User: The target is a type II toxin-antitoxin system mRNA interferase toxin of the RelE/StbE family, from the Patescibacteria group.

Target sequence: MHLRTLTVRLKMSSIKSKRIEFTNLFNKQRDSAPLDVKIAFRDALELFLEHPTHAALRNHTLAGKYAGVHSIDVTADWRALYRKESEQIIFVALGTHAELYG

Starting nanobody, numbered sequentially along the chain: QVQLVESGGALVQPGGSLRLSCAASGFTVRTSIMRWYRQAPGKEREWVAGMYPHLNVTSYEDSVKGRFTISRDDARNTVYLQMNSLKPEDTAVYYCNVNLGGNYWGQGTQVTVSS

Here is the predicted structure of the unmutated complex.
């Protein structure tokens, strides 16, 4: 059985071979975030690099205005948003659920 | 200075168990991202398990999940890898790793699973 007959599923293990980039907006949001959120993002990013599908990250694709963007959990309320490209992972926003989706 | 020393590697039969130790100095394991990697002959070093203390998370590569457990002893500043139900495919040199703005590695300990 192949679940790929009409859709090519990207393997999460290929994240190891991609560059990690941060937008200027992401960097500003990280710089202004509370210290505990900055440290939590360090851990979330490091977990993401080795096990992007780990349940704690709740890694998933967004819909609507964020179509094509992925979300990972940083804390109970904070999220990091990224785009996945052929040669890079680009973090595009960091914020609370309300700031990002509200 | 940062130093990691692995120990506990041995020759063991399939189905057996081993506990690897990583004695750390120059930093505190309790607050650090600690990982185990392994390297089999002719293969690239691959991640096995990790501890992510601020998230309070442990994580495992799929082929070892349920068989291997990463843990730490804060008083001894030591990280462990408990390996159960060992298979010939687990044969490798096992490395302890810490990320402190850069990666630091121990010298490795050899695990051989063979009948």
């Amino acid at each position: 059985m192949h679940l790929r007959t009409l859709t090519v599923r990207l393997k999460m293990s290929s994240i190891k071979s991609k560059r990690i980039e941060f937008t200027n907006l992401f960097n500003k949001q990280r710089d202004s975030a509370p210290l505990d959120v900055k440290i939590a993002f360090r851990d979330a990013l490091e977990l993401f690099l080795e096990h992007p599908t780990h349940a704690a990250l709740r890694n998933h694709t967004l819909a609507g205005k964020y179509a094509g963007v992925h979300s990972i959990d940083v804390t109970a309320d904070w999220r990091a948003l990224y785009r996945k490209e052929s040669e890079q992972i680009i973090f595009v926003a960091l914020g609370t659920h309300a700031e990002l989706y509200g | 200075q940062v130093q990691l020393v692995e120990s506990g590697g041995a020759l063991v039969q399939p189905g057996g168990s081993l506990r690897l130790s990583c004695a750390a100095s120059g930093f505190t394991v309790r607050t650090s991202i600690m990982r185990w990697y392994r390297q089999a002959p002719g293969k690239e070093r691959e991640w096995v398990a990790g501890m992510y203390p601020h998230l309070n998370v442990t994580s495992y590569e799929d082929s070892v999940k349920g068989r291997f457990t990463i843990s730490r002893d804060d008083a001894r500043n030591t990280v462990y890898l408990q390996m159960n139900s060992l298979k010939p495919e687990d044969t490798a040199v096992y490395y302890c790793n810490v990320n402190l703005g850069g990666n630091y590695w121990g010298q490795g300990t050899q695990v051989t699973v063979s009948s």

Advisor: All structures and binding effects discussed here are computed, not measured.

User: The first trial makes Y52W and L55N in the binder's CDR2. What happens?

Advisor: Tyr52 rests against the target's Asp43, Glu46 and Leu47. Leu55 contacts Asp43, Ala44 and Leu47, with a backbone hydrogen bond to Asp43. Predicted binding is much weaker, and the variant cannot be placed reliably. A bulkier ring may not fit, or polar asparagine may suit the nonpolar Ala44 and Leu47 poorly.

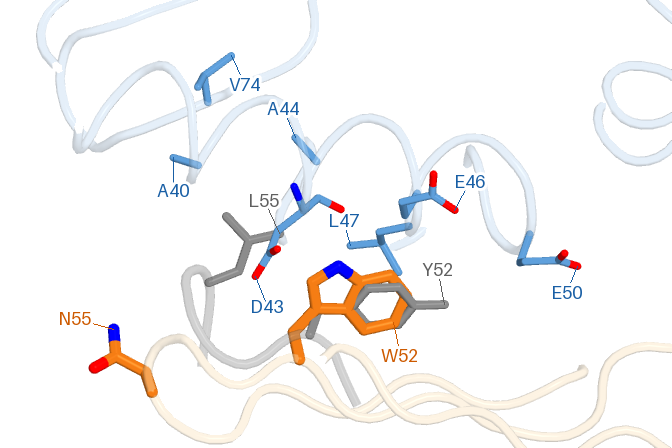
Y52W and L55N overlaid on the earlier pose near the target's Asp43 and Leu47, with old side chains gray, new ones orange and target residues blue. Each close-up shows one of several predicted models, with close polar atoms joined by dashes; the discussion ignores those that don't recur across predictions.

User: What about P53L?

Advisor: The binder's Pro53 only grazes the target's Arg42 and Asp43. The edit is expected to reduce affinity, and the new contacts are uncertain. Proline restricts the backbone, so its role may be to shape CDR2.

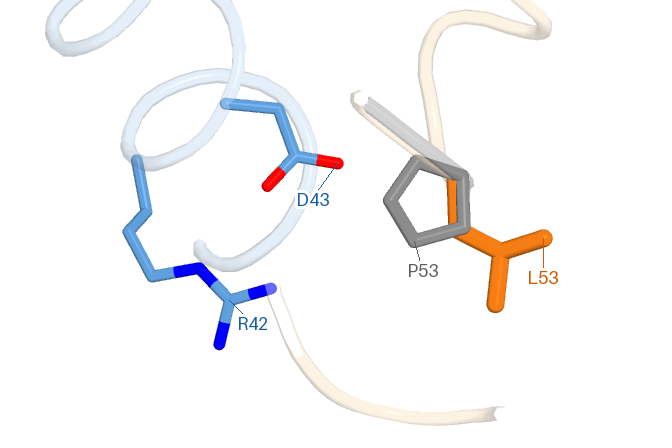
P53L beside the target's Arg42 and Asp43.

User: How does Y52P fare?

Advisor: It replaces the ring lying against the target's Asp43, Glu46 and Leu47. The modelled interface deteriorates sharply, with no dependable binding position. Proline probably cannot cover the same stretch of helix, and may also distort the loop.

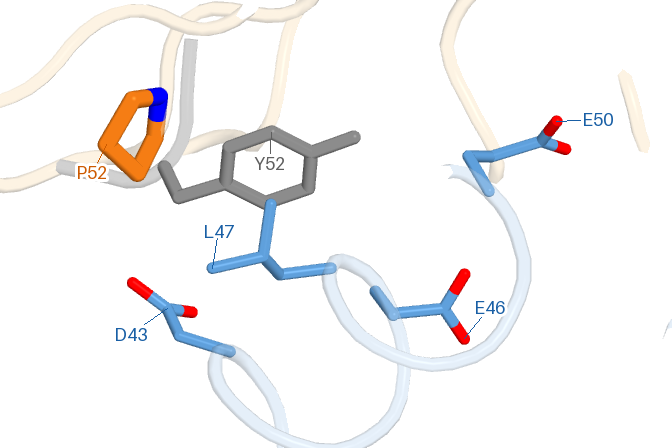
Y52P overlaid on the earlier pose by the target's Asp43, Glu46 and Leu47.

User: And Y52N with P53G?

Advisor: These change both the tyrosine on the target's helix and the proline skimming Arg42 and Asp43. Predicted binding is far weaker, and the docking is unresolved. Lost ring surface or a floppier backbone could each be responsible.

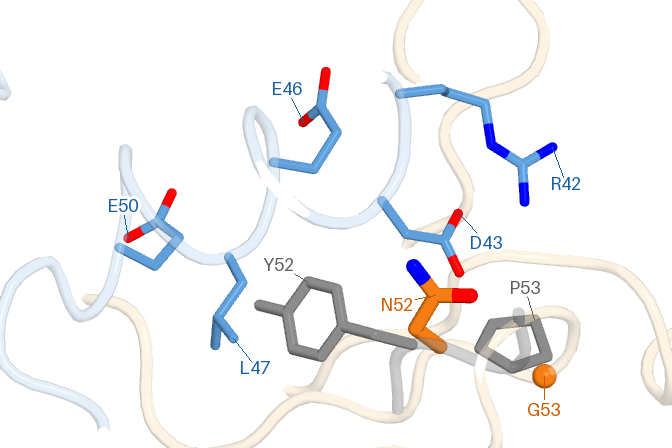
Y52N and P53G overlaid on the earlier pose near the target's Arg42, Asp43 and Leu47.

User: What does P53R do?

Advisor: Again the old residue is the proline at the edge of the target's Arg42 and Asp43. A large reduction in affinity is expected, with no trustworthy placement. Arginine might be repelled by Arg42, but uncharged leucine also loses ground, so a change in loop shape better fits both results.

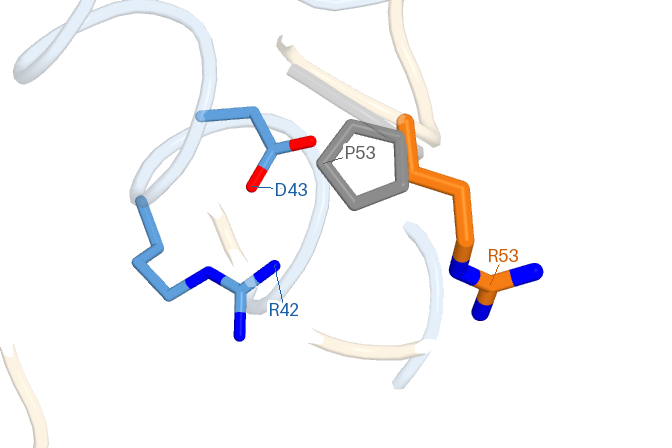
P53R beside the target's Arg42 and Asp43.

User: Next come H54I and V57H. What do those residues touch?

Advisor: The binder's His54 contacts the target's Ile39, Ala40 and Asp43, hydrogen bonds to the backbone of Asp36, and uses its own backbone to bond to Asp43. Val57 lies against Leu47 and the target's own His54. The modelled interface deteriorates greatly, leaving the arrangement in doubt. Branched isoleucine may fit badly against the helix, or histidine may crowd valine's spot.

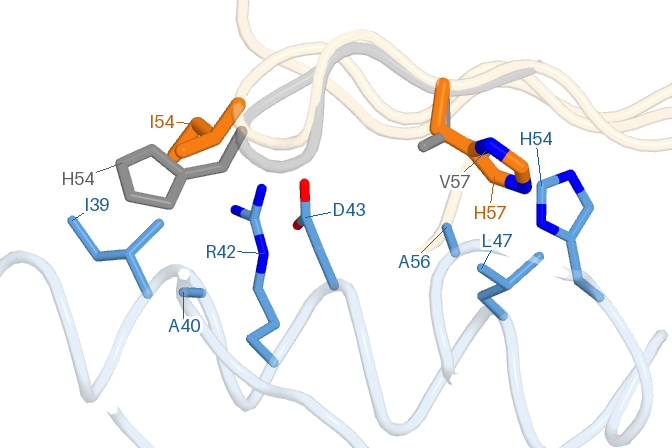
H54I and V57H overlaid on the earlier pose near the target's Ile39, Asp43, Leu47 and His54.

User: What about two arginines, Y52R and H54R?

Advisor: The binder's Tyr52 and His54 both meet the target's Asp43, with Leu47 beside the first and Ile39 and Ala40 beside the second. Predicted binding is much weaker, and no position is reliable. The helix is acidic, but added positive charge apparently cannot make up for a lost close fit.

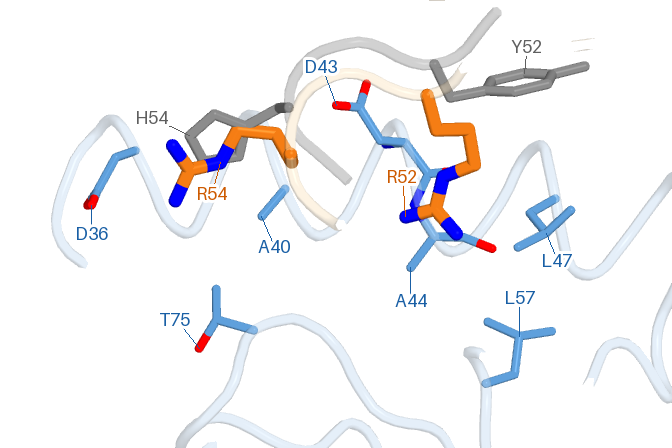
Y52R and H54R near the target's Asp36, Ala40, Asp43 and Leu47.

User: And P53R together with S59T?

Advisor: Pro53 brushes the target's Arg42 and Asp43, while Ser59 hydrogen bonds to its His51. The pair is expected to reduce affinity greatly, and the contacts cannot be read. P53R alone already causes a large predicted loss, so this says little about threonine.

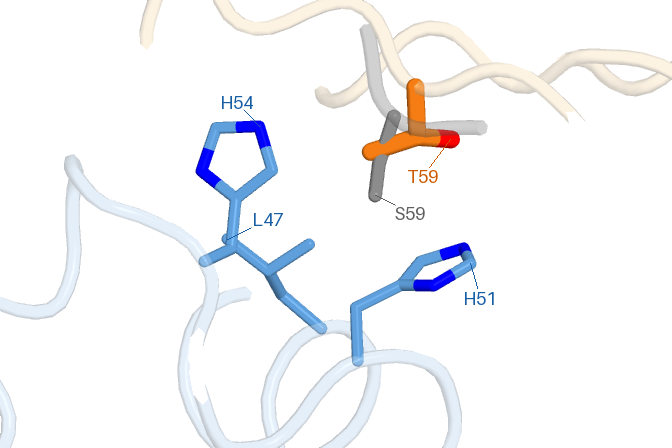
S59T near the target's Leu47, His51 and His54.

User: How do I33M and V57Y turn out?

Advisor: Ile33, in CDR1, sits against the target's Arg42, Asp43 and Glu46, and Val57 against its Leu47 and His54. The modelled interface deteriorates badly, with no settled docking. Both replacements reach farther than the compact originals, so either could hold the surfaces apart.

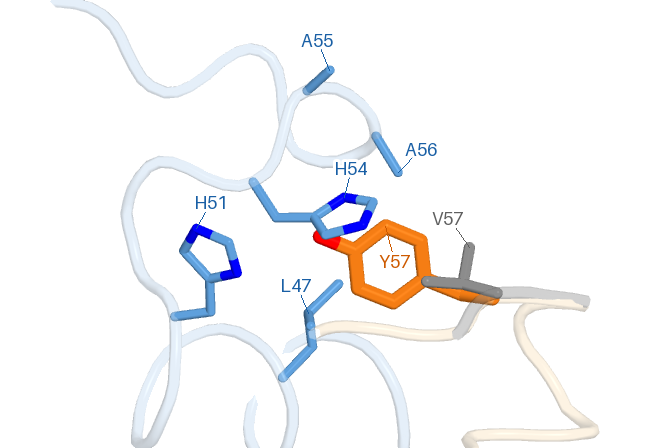
V57Y overlaid on the earlier pose near the target's Leu47, His51 and His54.

User: What about T31Y with V57Q?

Advisor: Thr31, in CDR1, has only slight contact with the target's Arg42, and Val57 leans on its Leu47 and His54. Predicted binding is far weaker and the placement uncertain. Histidine, tyrosine and glutamine at binder position 57 all accompany large losses, suggesting limited room, though each comes with a second edit.

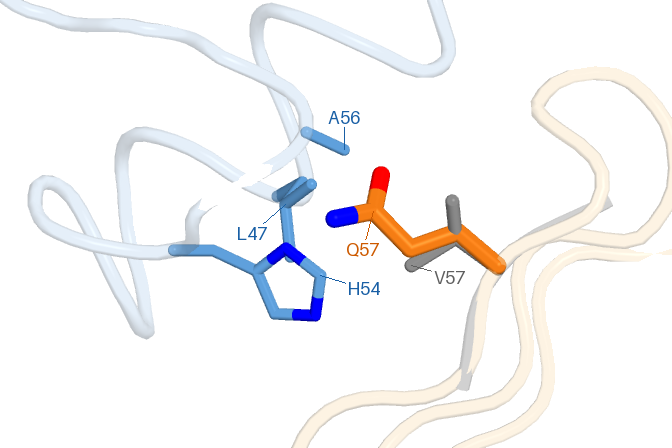
V57Q overlaid on the earlier pose near the target's Leu47, His54 and Ala56.

User: What happens with I33V and S59A?

Advisor: Ile33 touches the target's Arg42, Asp43 and Glu46, and Ser59 makes the hydrogen bond to His51. The pair is expected to enhance affinity and becomes the running best.

Val33 keeps Asp43 and Glu46 but loses Arg42, while Ala59 just brushes the target's Leu47 and His54. The binder's Arg35 gains packing against Glu46, and Tyr37 against Glu50. Meanwhile Val57 loses its contacts, and Thr58 its backbone hydrogen bond to the target's His54. Smaller side chains may let the binder settle differently, but neither edit can be credited alone.

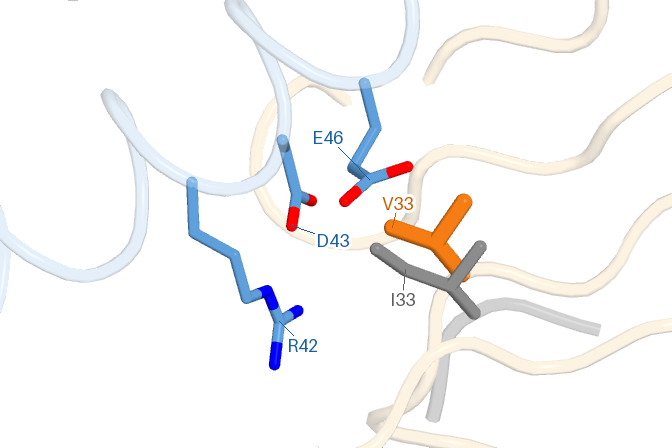
I33V beside the target's Arg42, Asp43 and Glu46.

User: On that design, what do Y52L and L55M do?

Advisor: Tyr52 still meets the target's Asp43, Glu46 and Leu47, and Leu55 meets Asp43, Ala44 and Leu47. The modelled interface deteriorates steeply, and no dependable complex emerges. Both replacements are hydrophobic, so this patch probably needs a particular shape as well as a nonpolar surface.

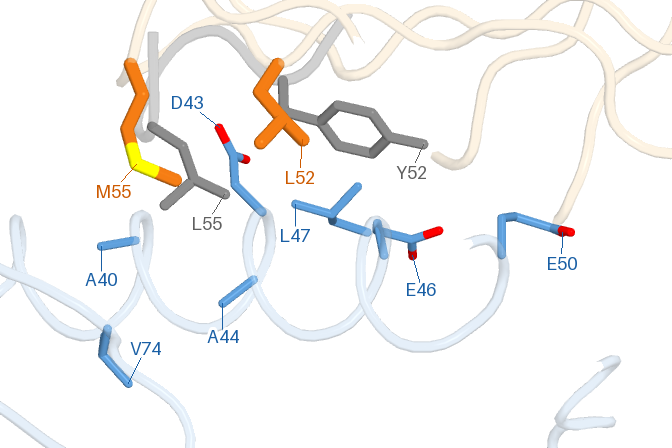
Y52L and L55M overlaid on the earlier pose near the target's Asp43, Ala44 and Leu47.

User: And V33I with R35K?

Advisor: Val33 contacts the target's Asp43 and Glu46. Arg35 lies against Glu46, forming a salt bridge with it and a hydrogen bond to its backbone. Predicted binding is stronger, making this the running best, with Ala59 retained.

The restored Ile33 reaches Arg42 again. Lys35 gives up the backbone bond but forms salt bridges with both Glu46 and Glu50. These glutamates are a helical turn apart, so one flexible, positive side chain can serve both. That plausibly helps, although the regained isoleucine contact may contribute too.

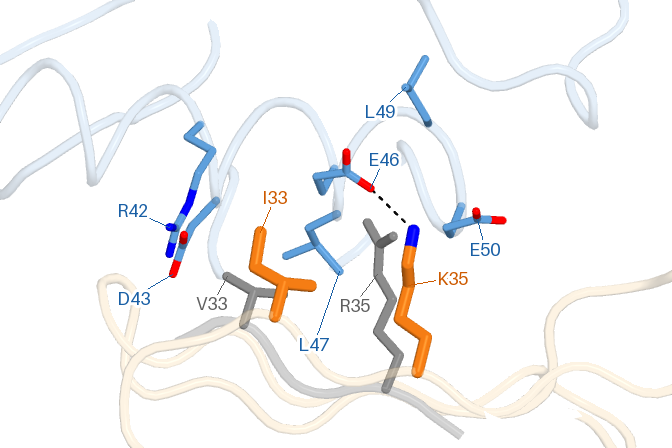
V33I and R35K near the target's Arg42, Asp43, Glu46 and Glu50.

User: What does Y52N do by itself?

Advisor: It removes the ring covering the target's Asp43, Glu46 and Leu47. This is expected to reduce affinity severely, and where the variant would sit is unclear. Asparagine is enough for the loss without P53G, probably because a short polar group cannot replace tyrosine's broad surface.

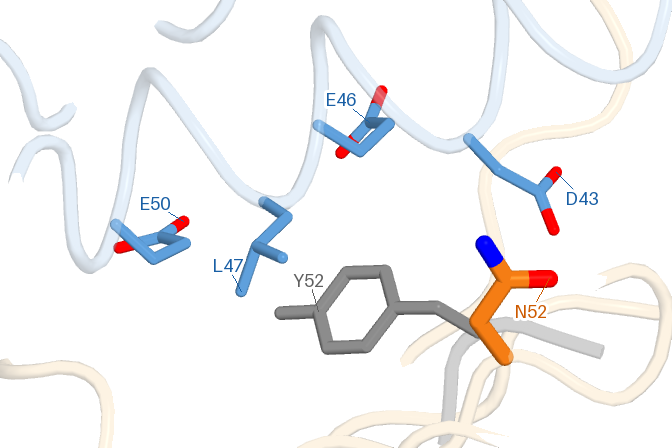
Y52N overlaid on the earlier pose by the target's Asp43, Glu46 and Leu47.

User: How about Y52F with P53A?

Advisor: Tyr52 has those same three partners, and Pro53 now grazes only the target's Asp43. Predicted binding is much weaker. Phe52 keeps Glu46 and Leu47 but loses Asp43, while the backbones of Ala53 and Leu55 gain hydrogen bonds to Asp43. These contacts do not readily explain so large a loss. Tyrosine's hydroxyl or proline's rigidity may matter, but the trial cannot separate them.

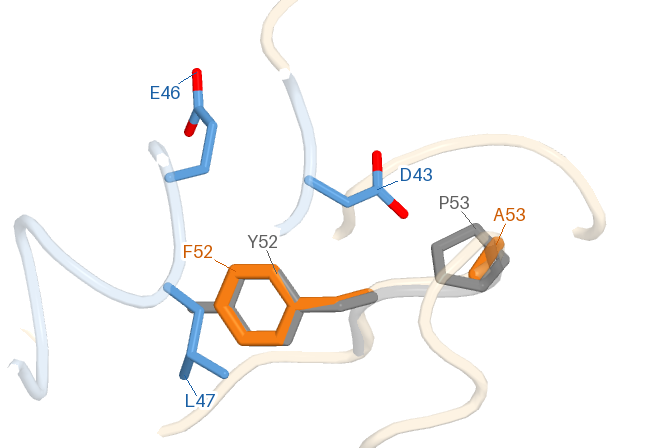
Y52F and P53A by the target's Asp43, Glu46 and Leu47, with the old binder overlaid on the new pose.

User: What happens with H54A?

Advisor: In the running best, the binder's His54 touches the target's Ile39 and Asp43, hydrogen bonds to Arg42, and bonds to Asp43 through its backbone. The modelled interface improves, and this becomes the running best.

Ala54 keeps the Ile39 and Asp43 contacts and the backbone bond, and adds Ala40. The bond to Arg42 goes, as does the packing of the binder's Tyr37 against Glu50. A methyl group probably nestles against the nonpolar Ile39 and Ala40 more easily than a bulky, polar ring.

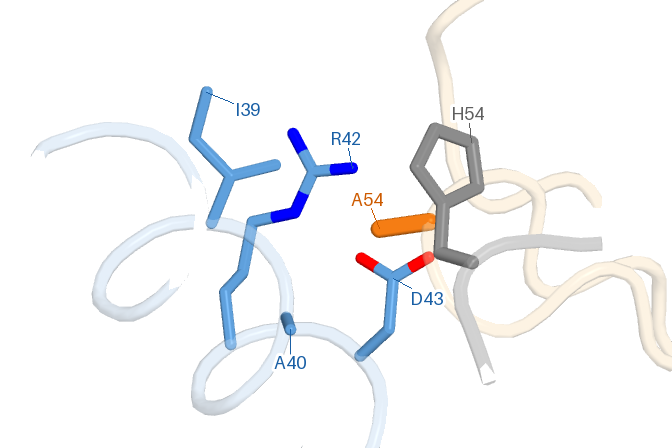
H54A beside the target's Ile39, Ala40, Arg42 and Asp43.

User: And Y52D with A54L?

Advisor: Tyr52 lies along the target's Asp43, Glu46 and Leu47, and Ala54 against Ile39, Ala40 and Asp43. The pair is expected to reduce affinity greatly, with no reliable placement. Aspartate puts negative charge beside two acidic residues, and leucine may overfill the space that suits alanine. Either could account for the loss.

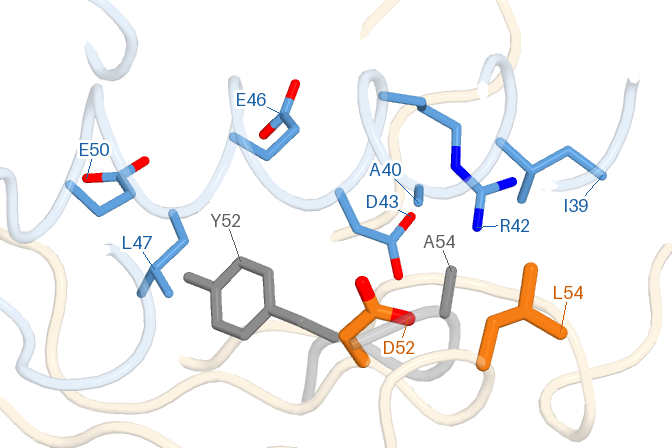
Y52D and A54L overlaid on the earlier pose near the target's Ile39, Ala40, Asp43 and Glu46.

User: Which design is best overall?

Advisor: The one carrying R35K, H54A and S59A, with position 33 back at isoleucine. Its predicted binding is far stronger than the starting design's, and its interface is modelled with confidence.

Final sequence: QVQLVESGGALVQPGGSLRLSCAASGFTVRTSIMKWYRQAPGKEREWVAGMYPALNVTAYEDSVKGRFTISRDDARNTVYLQMNSLKPEDTAVYYCNVNLGGNYWGQGTQVTVSS

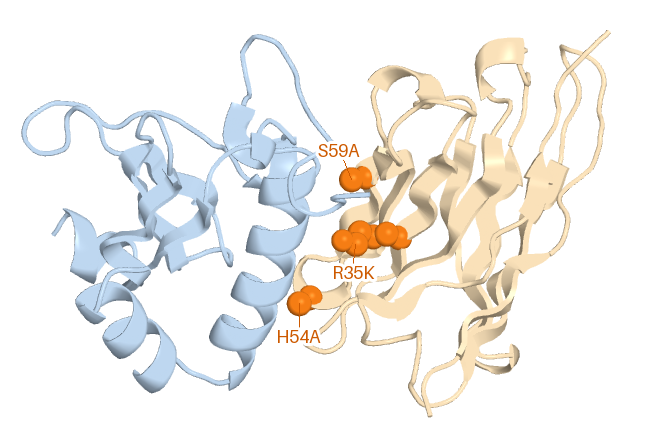
The final complex, with the target pale blue, the binder pale orange and side chains that differ from the start as orange spheres.

User: So what does this target want from a binder?

Advisor: The predictions favor a close fit along the target's helix from Ile39 to Glu50, with charge placed precisely. At the acidic end, the binder's Lys35 pairs with Glu46 and Glu50, Asn99 hydrogen bonds to Glu46, and Tyr37 to Glu50. Trp47 rests against Glu50 and His51.

In the middle, they favor tyrosine at binder position 52 over the target's Asp43, Glu46 and Leu47, and proline at 53, probably for loop shape. Leu55 supplies a nonpolar surface for Ala40, Ala44 and Leu47. A compact, branched side chain suits position 33, while the backbone of Thr31 bonds to Arg42.

Small alanine is favored at binder position 54, facing Ile39 and Ala40 with its backbone bonded to Asp43. Alanine is also accommodated at 59, though that edit is never tested alone.

The predictions argue against replacing Tyr52 or Pro53. More tentatively, since the evidence comes from paired edits, they disfavor changing Leu55, putting isoleucine, leucine or arginine at 54, and enlarging Val57.